# Mutating a nanobody against a Phnomibacter nucleotidyltransferase

The target is a nucleotidyltransferase from Phnomibacter.

Target sequence: MHPIIDNNKKAIIELCKQHGIASLCVFGSVLRNDFGPESDVDFLVSYVPDQSQLEKFDAFLSLKNNLEHLLKRDVDLLDAESIDNKYLRFFINQEKQLLYGEA

Starting nanobody, numbered sequentially rather than by an antibody scheme: EVQLQASGGGFVQPGGSLRLSCAASGATLRKKIIGWFRQAPGKEREFVSAIYTGRFLTHYYADSVKGRFTISRDNSKNTVYLQMNSLRAEDTATYYCAWIKVSPDFSKTIYWGQGTQVTVSS

Structure prediction before any mutation:
């Protein structure tokens, strides 16, 4: 795991607890050798059940901003429910690594 | 600076469909949070849908429109769309698109586009 994640893992988990997150995974270049100084950090997020869509959107805004502040990087949060393409879902599921909750 | 222009409103019967467009000029929509809001006469402006325009699509919908409305983007046209299906009288409103910017200090600033009228009536 890249140090940007390992060194911040406790803070990332705490942010997840504060934002009603069921699971958080990393994927993309942060898990590969092509992660560089300008690379975004990609996260796959799911929310606990029984949240309204507006509550999820508010959590998305806050979590993204908090993670960007913590990591000093742009962050792409991908909501698992937003993935309609089965090939994209398969690719992410093959490479993702769980940070918080259950995949 | 981003300037947003909403269009595509009109008059439609219940059960009908419309597609709204939110065209941006002055900057790309890349890595931006674009939302649709609506305001009926005598009511507060309310959230309809939002999309984060990153490498991957992340979107949210108000519970009242989920399953009927679809937000999407066309990067080649620097435009976000709201496809509205199964329209109801309650969907009658002026629809606005907006850029929602969250600053590093966690404050939210909303840059509104011009509205477009949607009227659903038999």
């Amino acid at each position: 795991m890249h140090p940007i994640i390992d060194n911040n893992k406790k803070a990332i988990i705490e942010l997840c607890k504060q934002h009603g997150i069921a699971s958080l995974c990393v994927f993309g270049s942060v898990l590969r050798n092509d992660f560089g100084p300008e690379s975004d950090v990609d996260f796959l997020v799911s929310y606990v059940p029984d949240q309204s869509q507006l509550e999820k959107f508010d959590a998305f805004l806050s979590l993204k901003n908090n993670l960007e502040h913590l990591l000093k990087r742009d962050v792409d949060l991908l909501d698992a429910e937003s993935i309609d393409n089965k090939y994209l879902r398969f690719f992410i599921n093959q490479e993702k690594q769980l940070l918080y909750g259950e995949a | 600076e981003v300037q947003l222009q909403a269009s595509g409103g009109g008059f439609v019967q219940p059960g009908g469909s419309l597609r709204l467009s939110c065209a941006a000029s002055g900057a790309t929509l890349r890595k931006k949070i674009i939302g649709w809001f609506r305001q009926a006469p005598g009511k507060e402006r309310e959230f309809v849908s939002a999309i984060y325009t990153g490498r991957f699509l992340t979107h949210y919908y108000a519970d009242s429109v989920k399953g009927r409305f679809t937000i999407s983007r066309d990067n080649s046209k620097n435009t976000v769309y709201l496809q509205m299906n199964s329209l109801r009288a309650e969907d009658t409103a002026t629809y606005y698109c907006a850029w929602i910017k969250v600053s590093p200090d966690f404050s939210k600033t909303i840059y509104w586009g011009q509205g477009t009228q949607v009227t659903v009536s038999s």

All structures and binding changes here come from a computer model's assessment of each mutant's interface, not from measurements.

## p.Thr58Asn

Binder Thr58, in CDR2, rests against target Phe60 and Asp79 and hydrogen-bonds to the target backbone at Leu77 and Asp79. How does asparagine fare here?

Result: Predicted binding is weaker. Asn58 keeps the backbone bonds but shifts its packing to target Leu78, while binder Tyr60 loses its hydrogen bonds to target Tyr47 and Asp79. Threonine's shape may help position that neighbour.

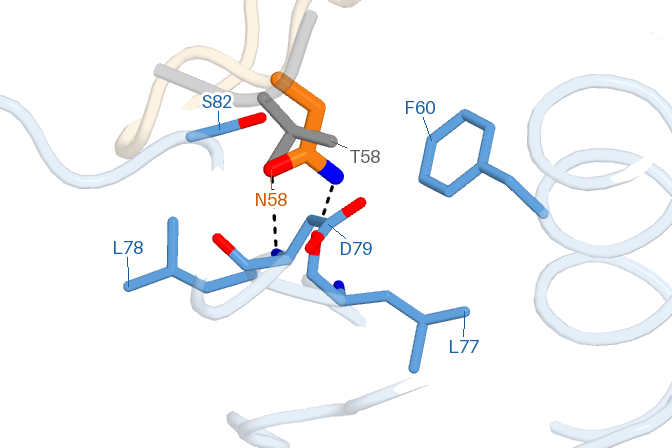
Close-up of p.Thr58Asn, with the old side chain gray, the new one orange and target residues, including Phe60, Leu77 and Asp79, blue. Each close-up shows one of several predicted models, with close polar atoms joined by dashes; the text follows the consensus of the predictions, so the two can differ.

## p.Lys108Val

Binder Lys108, in CDR3, only grazes target Asp58 and Leu61. What happens with a short, nonpolar valine?

Result: The modelled interface deteriorates sharply. Val108 makes no lasting contact with the target. Lysine's positive charge near the acidic target Asp58 may matter more than its light contact suggests.

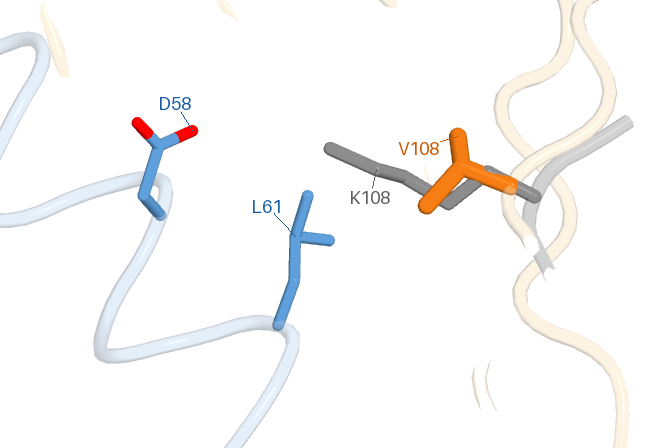
The p.Lys108Val mutation beside target Asp58 and Leu61.

## p.Lys108Trp

What if binder Lys108, at the edge of target Asp58 and Leu61, becomes a bulky tryptophan?

Result: There is a large predicted loss. Trp108 leans on target Leu61, but binder Phe106 loses contact with target Asn65. Small and large replacements both suffer, which points tentatively to the missing charge.

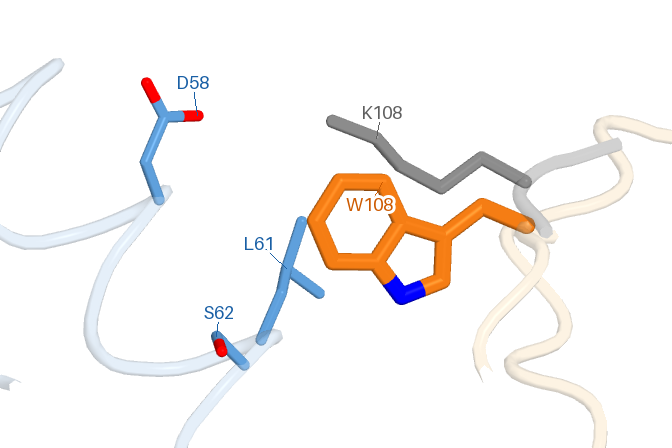
The p.Lys108Trp mutation with target Asp58, Leu61 and Ser62.

## p.Thr58Tyr

Binder Thr58 lies against target Phe60 and the strand bearing Leu77 and Asp79. What does an aromatic ring do there?

Result: Predicted binding is much weaker. Tyr58 contacts target Phe60, Leu77 and Leu78, but binder Ile33 loses target Phe60 and binder Tyr52 loses target Asp76. The ring probably crowds its neighbours, and a new salt bridge from binder Lys108 to target Asp58 does not compensate.

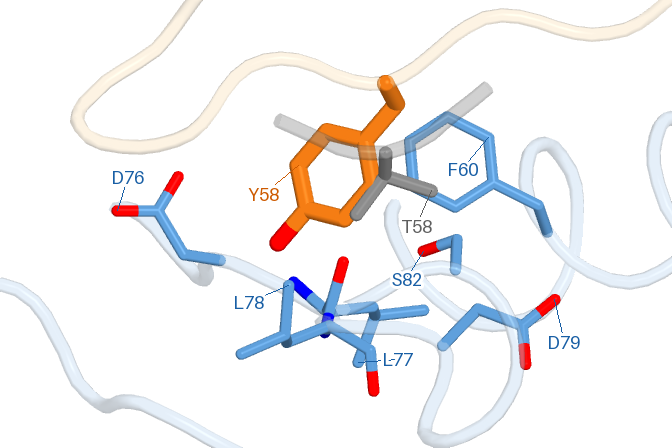
The p.Thr58Tyr mutation with target Phe60, Asp76, Leu77 and Leu78.

## p.Val102Pro

In CDR3, binder Val102 sits against Leu61 and Asn65 on a target helix. How does a rigid proline compare?

Result: The modelled interface is about as good as before, and valine stays. Pro102 keeps both contacts and adds a backbone hydrogen bond to target Asn65. Binder Ile100 and Pro104 gain contacts along the helix while binder Phe106 loses its own, so the changes may cancel.

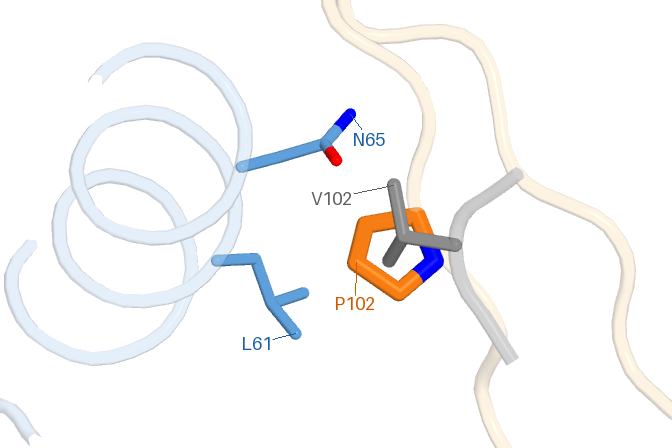
The p.Val102Pro mutation next to target Leu61 and Asn65.

## p.His59Ser

Binder His59, in CDR2, lies against target Ser82 and makes a backbone hydrogen bond to it. What follows from shrinking it to serine?

Result: The modelled interface deteriorates. Ser59 hardly reaches target Ser82, binder Thr58 loses target Phe60, and binder Thr58 and Tyr60 both lose hydrogen bonds to target Asp79. Histidine seems to steady this whole stretch.

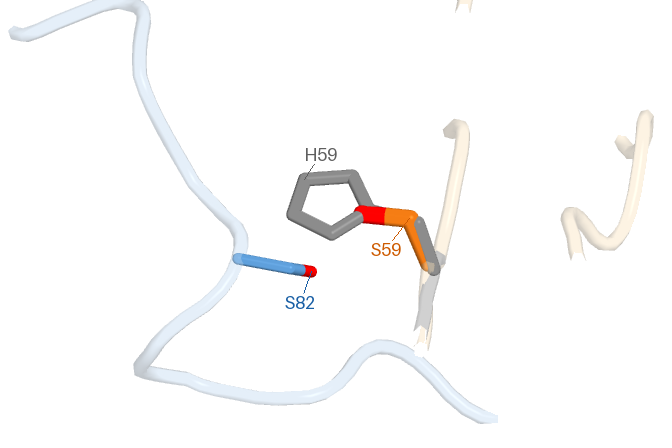
The p.His59Ser mutation beside target Ser82.

## p.Tyr52Ile

Binder Tyr52, in CDR2, contacts target Phe60, Lys64 and Asp76, hydrogen-bonding to the last. How does a branched, nonpolar isoleucine fare?

Result: The predicted loss is large. Ile52 touches target Phe57 and Phe60 but gives up Lys64 and Asp76. Binder Thr58 also loses target Phe60 and Leu77, although binder Lys108 gains a salt bridge to target Asp58. Tyrosine's reach and hydroxyl probably suit this partly polar patch.

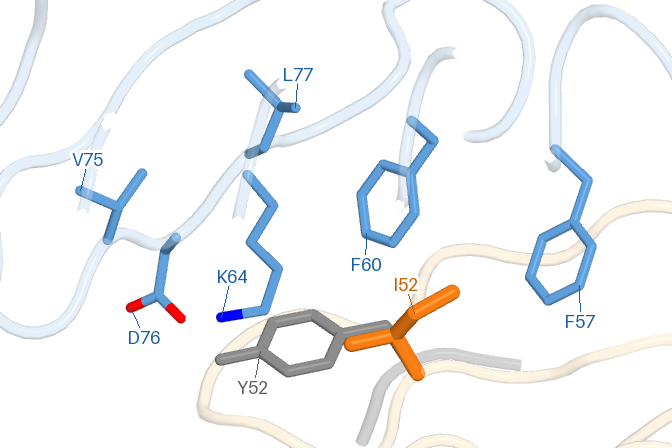
The p.Tyr52Ile mutation among target Phe57, Phe60, Lys64 and Asp76.

## p.Phe106Ile

Binder Phe106, in CDR3, covers target Asn65 and Asn66. What happens when isoleucine replaces the ring?

Result: Predicted binding weakens. Ile106 finds no stable contact, though the salt bridge from binder Lys108 to target Asp58 appears again. A broad ring probably reaches the helix surface where isoleucine cannot.

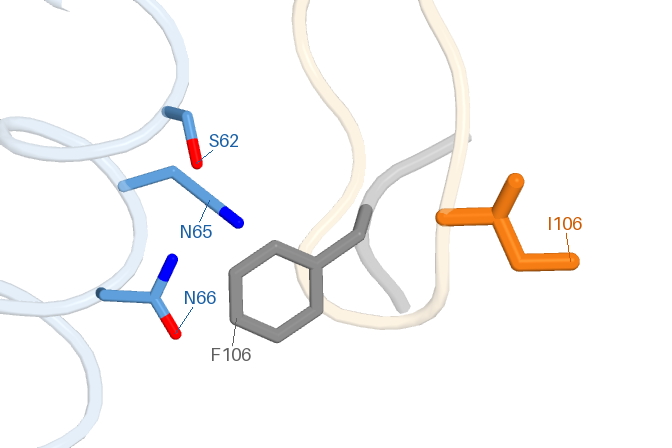
The p.Phe106Ile mutation with target Ser62, Asn65 and Asn66.

## p.Gly54Tyr

Binder Gly54, in CDR2, just brushes target Asp76. What does adding a tyrosine side chain do?

Result: The modelled interface deteriorates markedly. Tyr54 contacts target Asp40 and Asp76, but binder Lys31 loses its salt bridge to the former and binder Tyr52 its packing against the latter. Binder Tyr60 also loses its bond to target Asp79. The added bulk appears to displace more useful interactions.

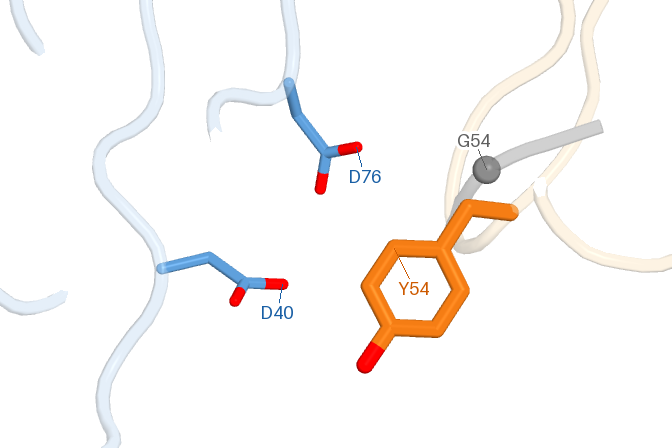
The p.Gly54Tyr mutation near target Asp40 and Asp76.

## p.Phe56Tyr

Binder Phe56, in CDR2, sits on a hydrophobic patch formed by target Phe27, Leu78 and Leu88. What difference does a hydroxyl on the ring make?

Result: Predicted binding is stronger, and this mutant becomes the best design so far. Tyr56 touches the same residues, so the contacts do not explain the gain. The hydroxyl might suit the patch's polar edge near target Asp42, but no new hydrogen bond is seen.

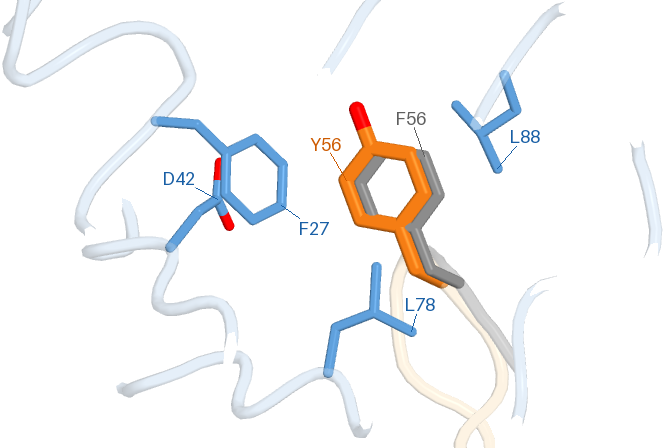
The p.Phe56Tyr mutation with target Phe27, Asp42, Leu78 and Leu88.

## p.Tyr56Ile

The binder now carries Tyr56 against target Phe27, Leu78 and Leu88. How does isoleucine suit that patch?

Result: It brings a large predicted loss. Ile56 meets the same partners, but binder Thr58 loses target Phe60 and its bond to target Asp79, and binder Tyr60 loses packing against target Tyr47. Shape apparently matters beyond hydrophobicity alone.

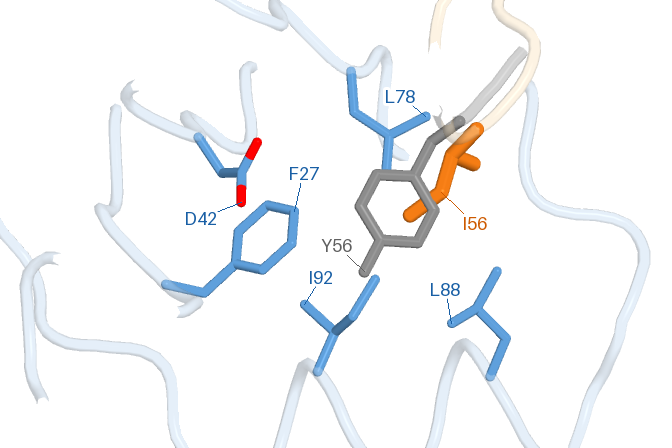
The p.Tyr56Ile mutation with target Phe27, Leu78, Leu88 and Ile92.

## p.Tyr52Ala

Binder Tyr52 still spans target Phe60, Lys64 and Asp76. What if it is trimmed to alanine?

Result: Predicted binding is weaker. Ala52 retains only target Phe60, and a new backbone bond from binder Arg55 to target Asp76 does not make up the difference. As with isoleucine, the likely cost is losing tyrosine's reach and hydrogen bond.

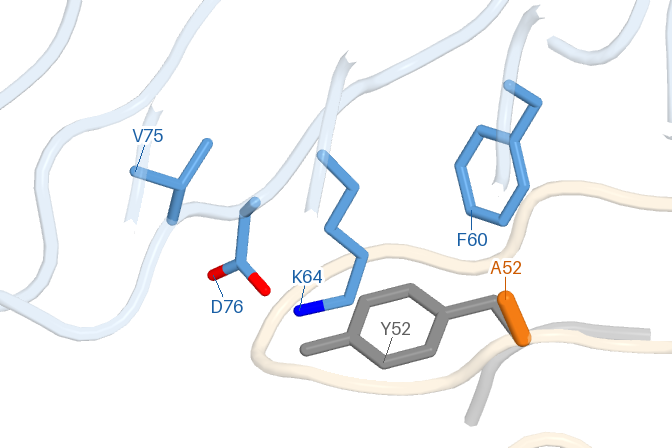
The p.Tyr52Ala mutation beside target Phe60, Lys64 and Asp76.

## p.Leu57Phe

Binder Leu57, in CDR2, makes only glancing contact with target Leu78 and Ser82. What does a larger phenylalanine do?

Result: Predicted binding is essentially unchanged, and the mutation is not kept. The ring skims the same residues, suggesting that extra bulk here finds little to engage.

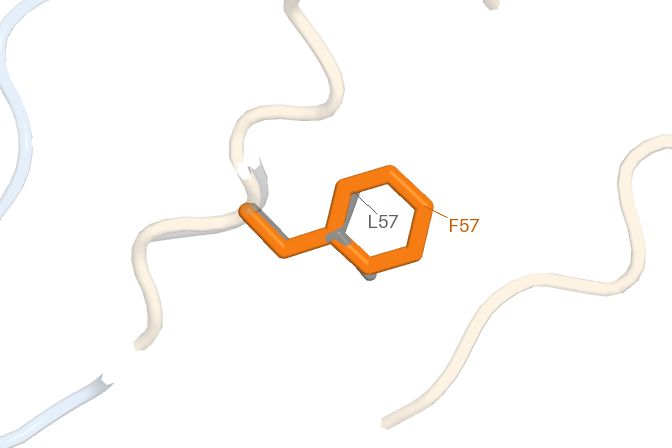
The p.Leu57Phe mutation, with no target residue close enough to draw.

## p.Thr58Ile

Binder Thr58 combines packing against target Phe60 and Asp79 with bonds to the target backbone. How does isoleucine, similarly branched but without a hydroxyl, compare?

Result: The modelled interface deteriorates. Ile58 contacts target Phe60 and Leu78 but forms neither backbone bond. Binder Tyr52 and His59 also lose their bonds to target Asp76 and Ser82, respectively. Threonine's hydroxyl probably helps pin the loop to the strand.

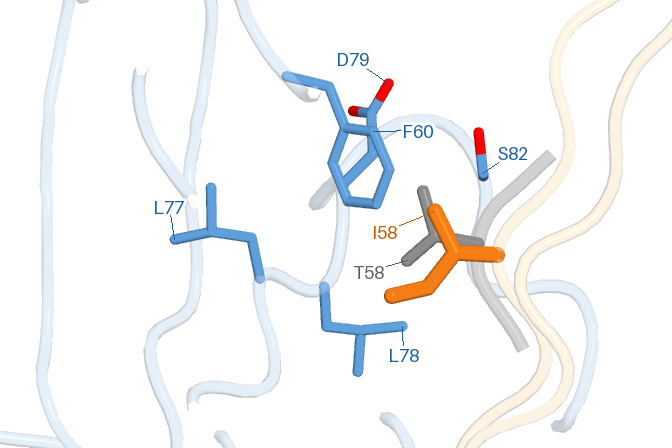
The p.Thr58Ile mutation with target Phe60, Leu77, Leu78 and Asp79.

## p.Tyr56Met

What happens when flexible methionine takes the place of binder Tyr56 against target Phe27, Leu78 and Leu88?

Result: This mutant shows a predicted loss. Met56 keeps those partners, while binder Tyr60 loses packing against target Tyr47. Together with the isoleucine mutant, this suggests that a flat aromatic ring seats the loop better.

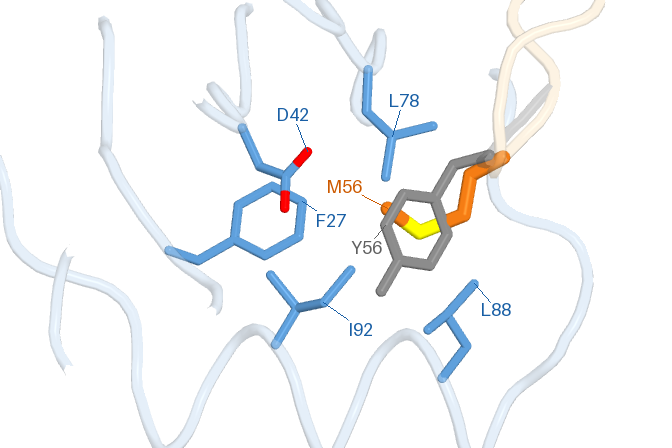
The p.Tyr56Met mutation among target Phe27, Leu78, Leu88 and Ile92.

## p.Leu57Thr

Binder Leu57 remains at the fringe of target Leu78 and Ser82. How does a smaller, polar threonine fare?

Result: The modelled interface improves, giving a new best design so far that also carries Tyr56. Thr57 touches the target just as lightly, so contacts offer no explanation. Threonine may favor an extended backbone that supports its neighbours, or tolerate solvent better than leucine and phenylalanine.

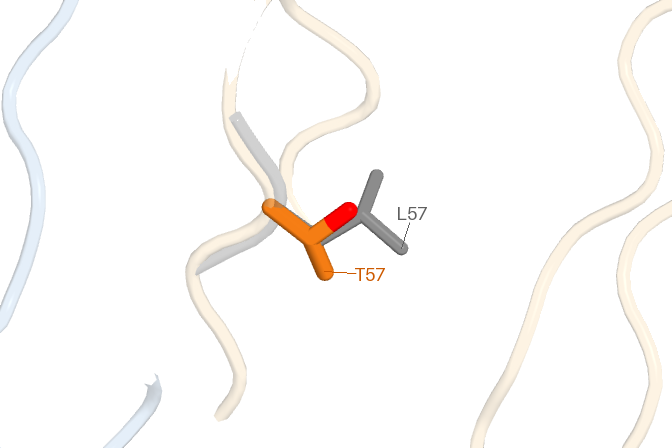
The p.Leu57Thr mutation, with no target residue near enough to appear.

## p.Arg55Lys

Binder Arg55, in CDR2, forms a salt bridge with target Asp42 in the starting design, but now only brushes target Asp76. What does lysine change?

Result: There is no clear predicted gain or loss, so arginine stays. Lys55 lightly touches target Asp42 and Asp76. Either positive side chain seems adequate near these acidic residues.

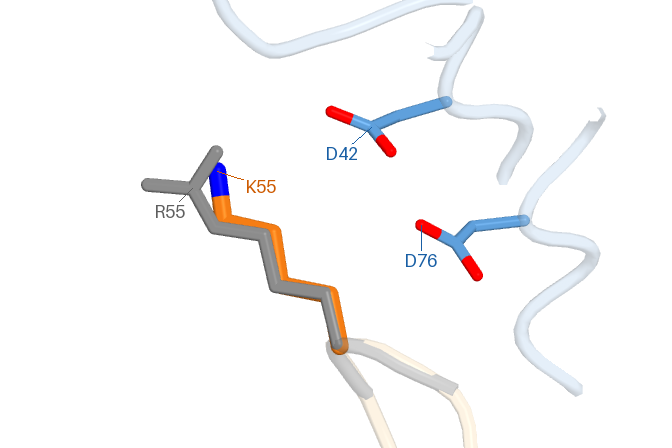
The p.Arg55Lys mutation near target Asp42 and Asp76.

## p.Thr58Asn alongside Tyr56 and Thr57

Binder Thr58 has new neighbours but the same contacts with target Phe60, Leu77 and Asp79. How does asparagine behave in this setting?

Result: Predicted binding is far weaker. Asn58 again keeps the backbone bonds and shifts its packing to target Leu78. Binder Tyr60 loses its bonds to target Tyr47 and Asp79, and this time its packing against that tyrosine too. Threonine's compact shape appears to matter alongside its hydrogen bonding.

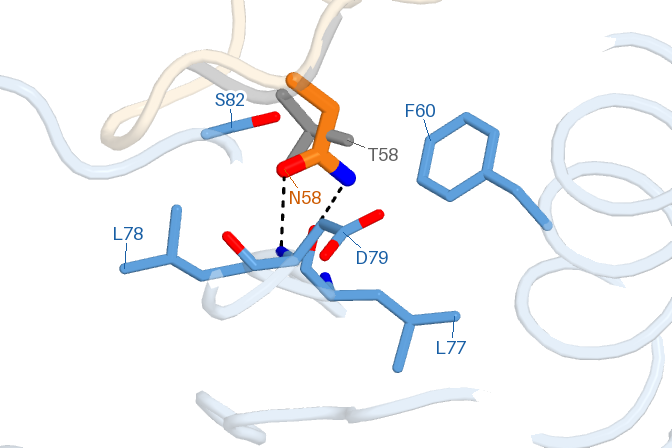
The p.Thr58Asn mutation with target Phe60, Leu77, Leu78 and Asp79.

## p.Ser103Asp

Binder Ser103, in CDR3, hydrogen-bonds through its backbone to target Asn65. What does a negatively charged aspartate do?

Result: Predicted binding holds about level, and serine is retained. Asp103 makes the same bond, which probably depends little on the side chain.

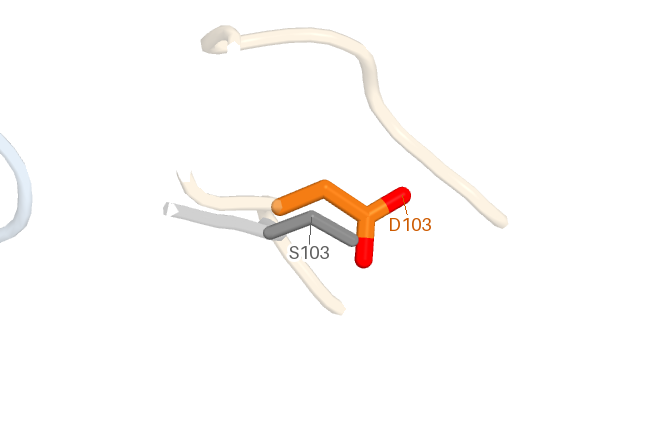
The p.Ser103Asp mutation, with no target residue close enough to show.

## The final design: p.Phe56Tyr and p.Leu57Thr

The best design overall carries p.Phe56Tyr and p.Leu57Thr. Its interface is modelled with confidence, and its predicted binding is much stronger than the starting nanobody's.

Final sequence: EVQLQASGGGFVQPGGSLRLSCAASGATLRKKIIGWFRQAPGKEREFVSAIYTGRYTTHYYADSVKGRFTISRDNSKNTVYLQMNSLRAEDTATYYCAWIKVSPDFSKTIYWGQGTQVTVSS

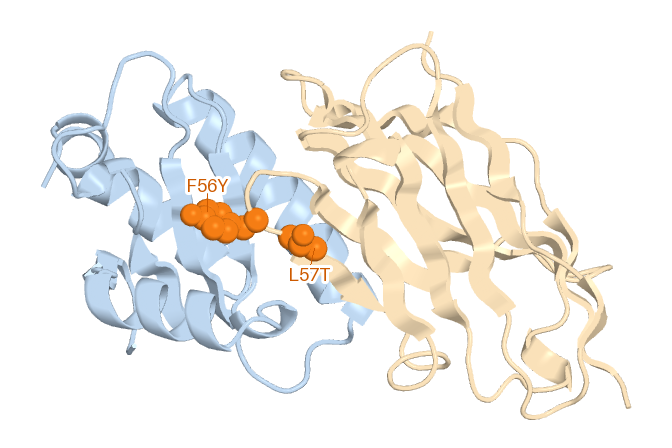
The final complex, with the target pale blue, the binder pale orange and the side chains from p.Phe56Tyr and p.Leu57Thr as orange spheres.

## What this target wants from a binder

The predictions favor an interface built around CDR2. Binder position 52 prefers tyrosine, which reaches from target Phe60 to Asp76. Position 56 prefers an aromatic ring, tyrosine above phenylalanine, against target Phe27, Leu78 and Leu88. Binder Thr58 offers a compact shape and hydrogen bonds to the target strand, with binder His59 beside it on target Ser82. Threonine is also favored at binder position 57, despite little direct contact.

In CDR3, the predictions favor the ring of Phe106 over target Asn65 and Asn66, and the positive Lys108 near target Asp58. Elsewhere, binder Ile33, Phe47, Ala50, Tyr60 and Ile100 surround target Phe57, and binder Lys31 pairs with target Asp40 and Asp74. These binder residues are never mutated, so their importance is inferred from contacts alone. Binder positions 55, 102 and 103 tolerate the one substitution tried at each.

The predictions argue against bulk at binder positions 54 and 58, removing the rings at 52, 56, 59 or 106, and hydrophobic replacements for Lys108. They also disfavor new contacts that come at the expense of the hydrogen bonds made by binder Tyr52, Thr58 and Tyr60.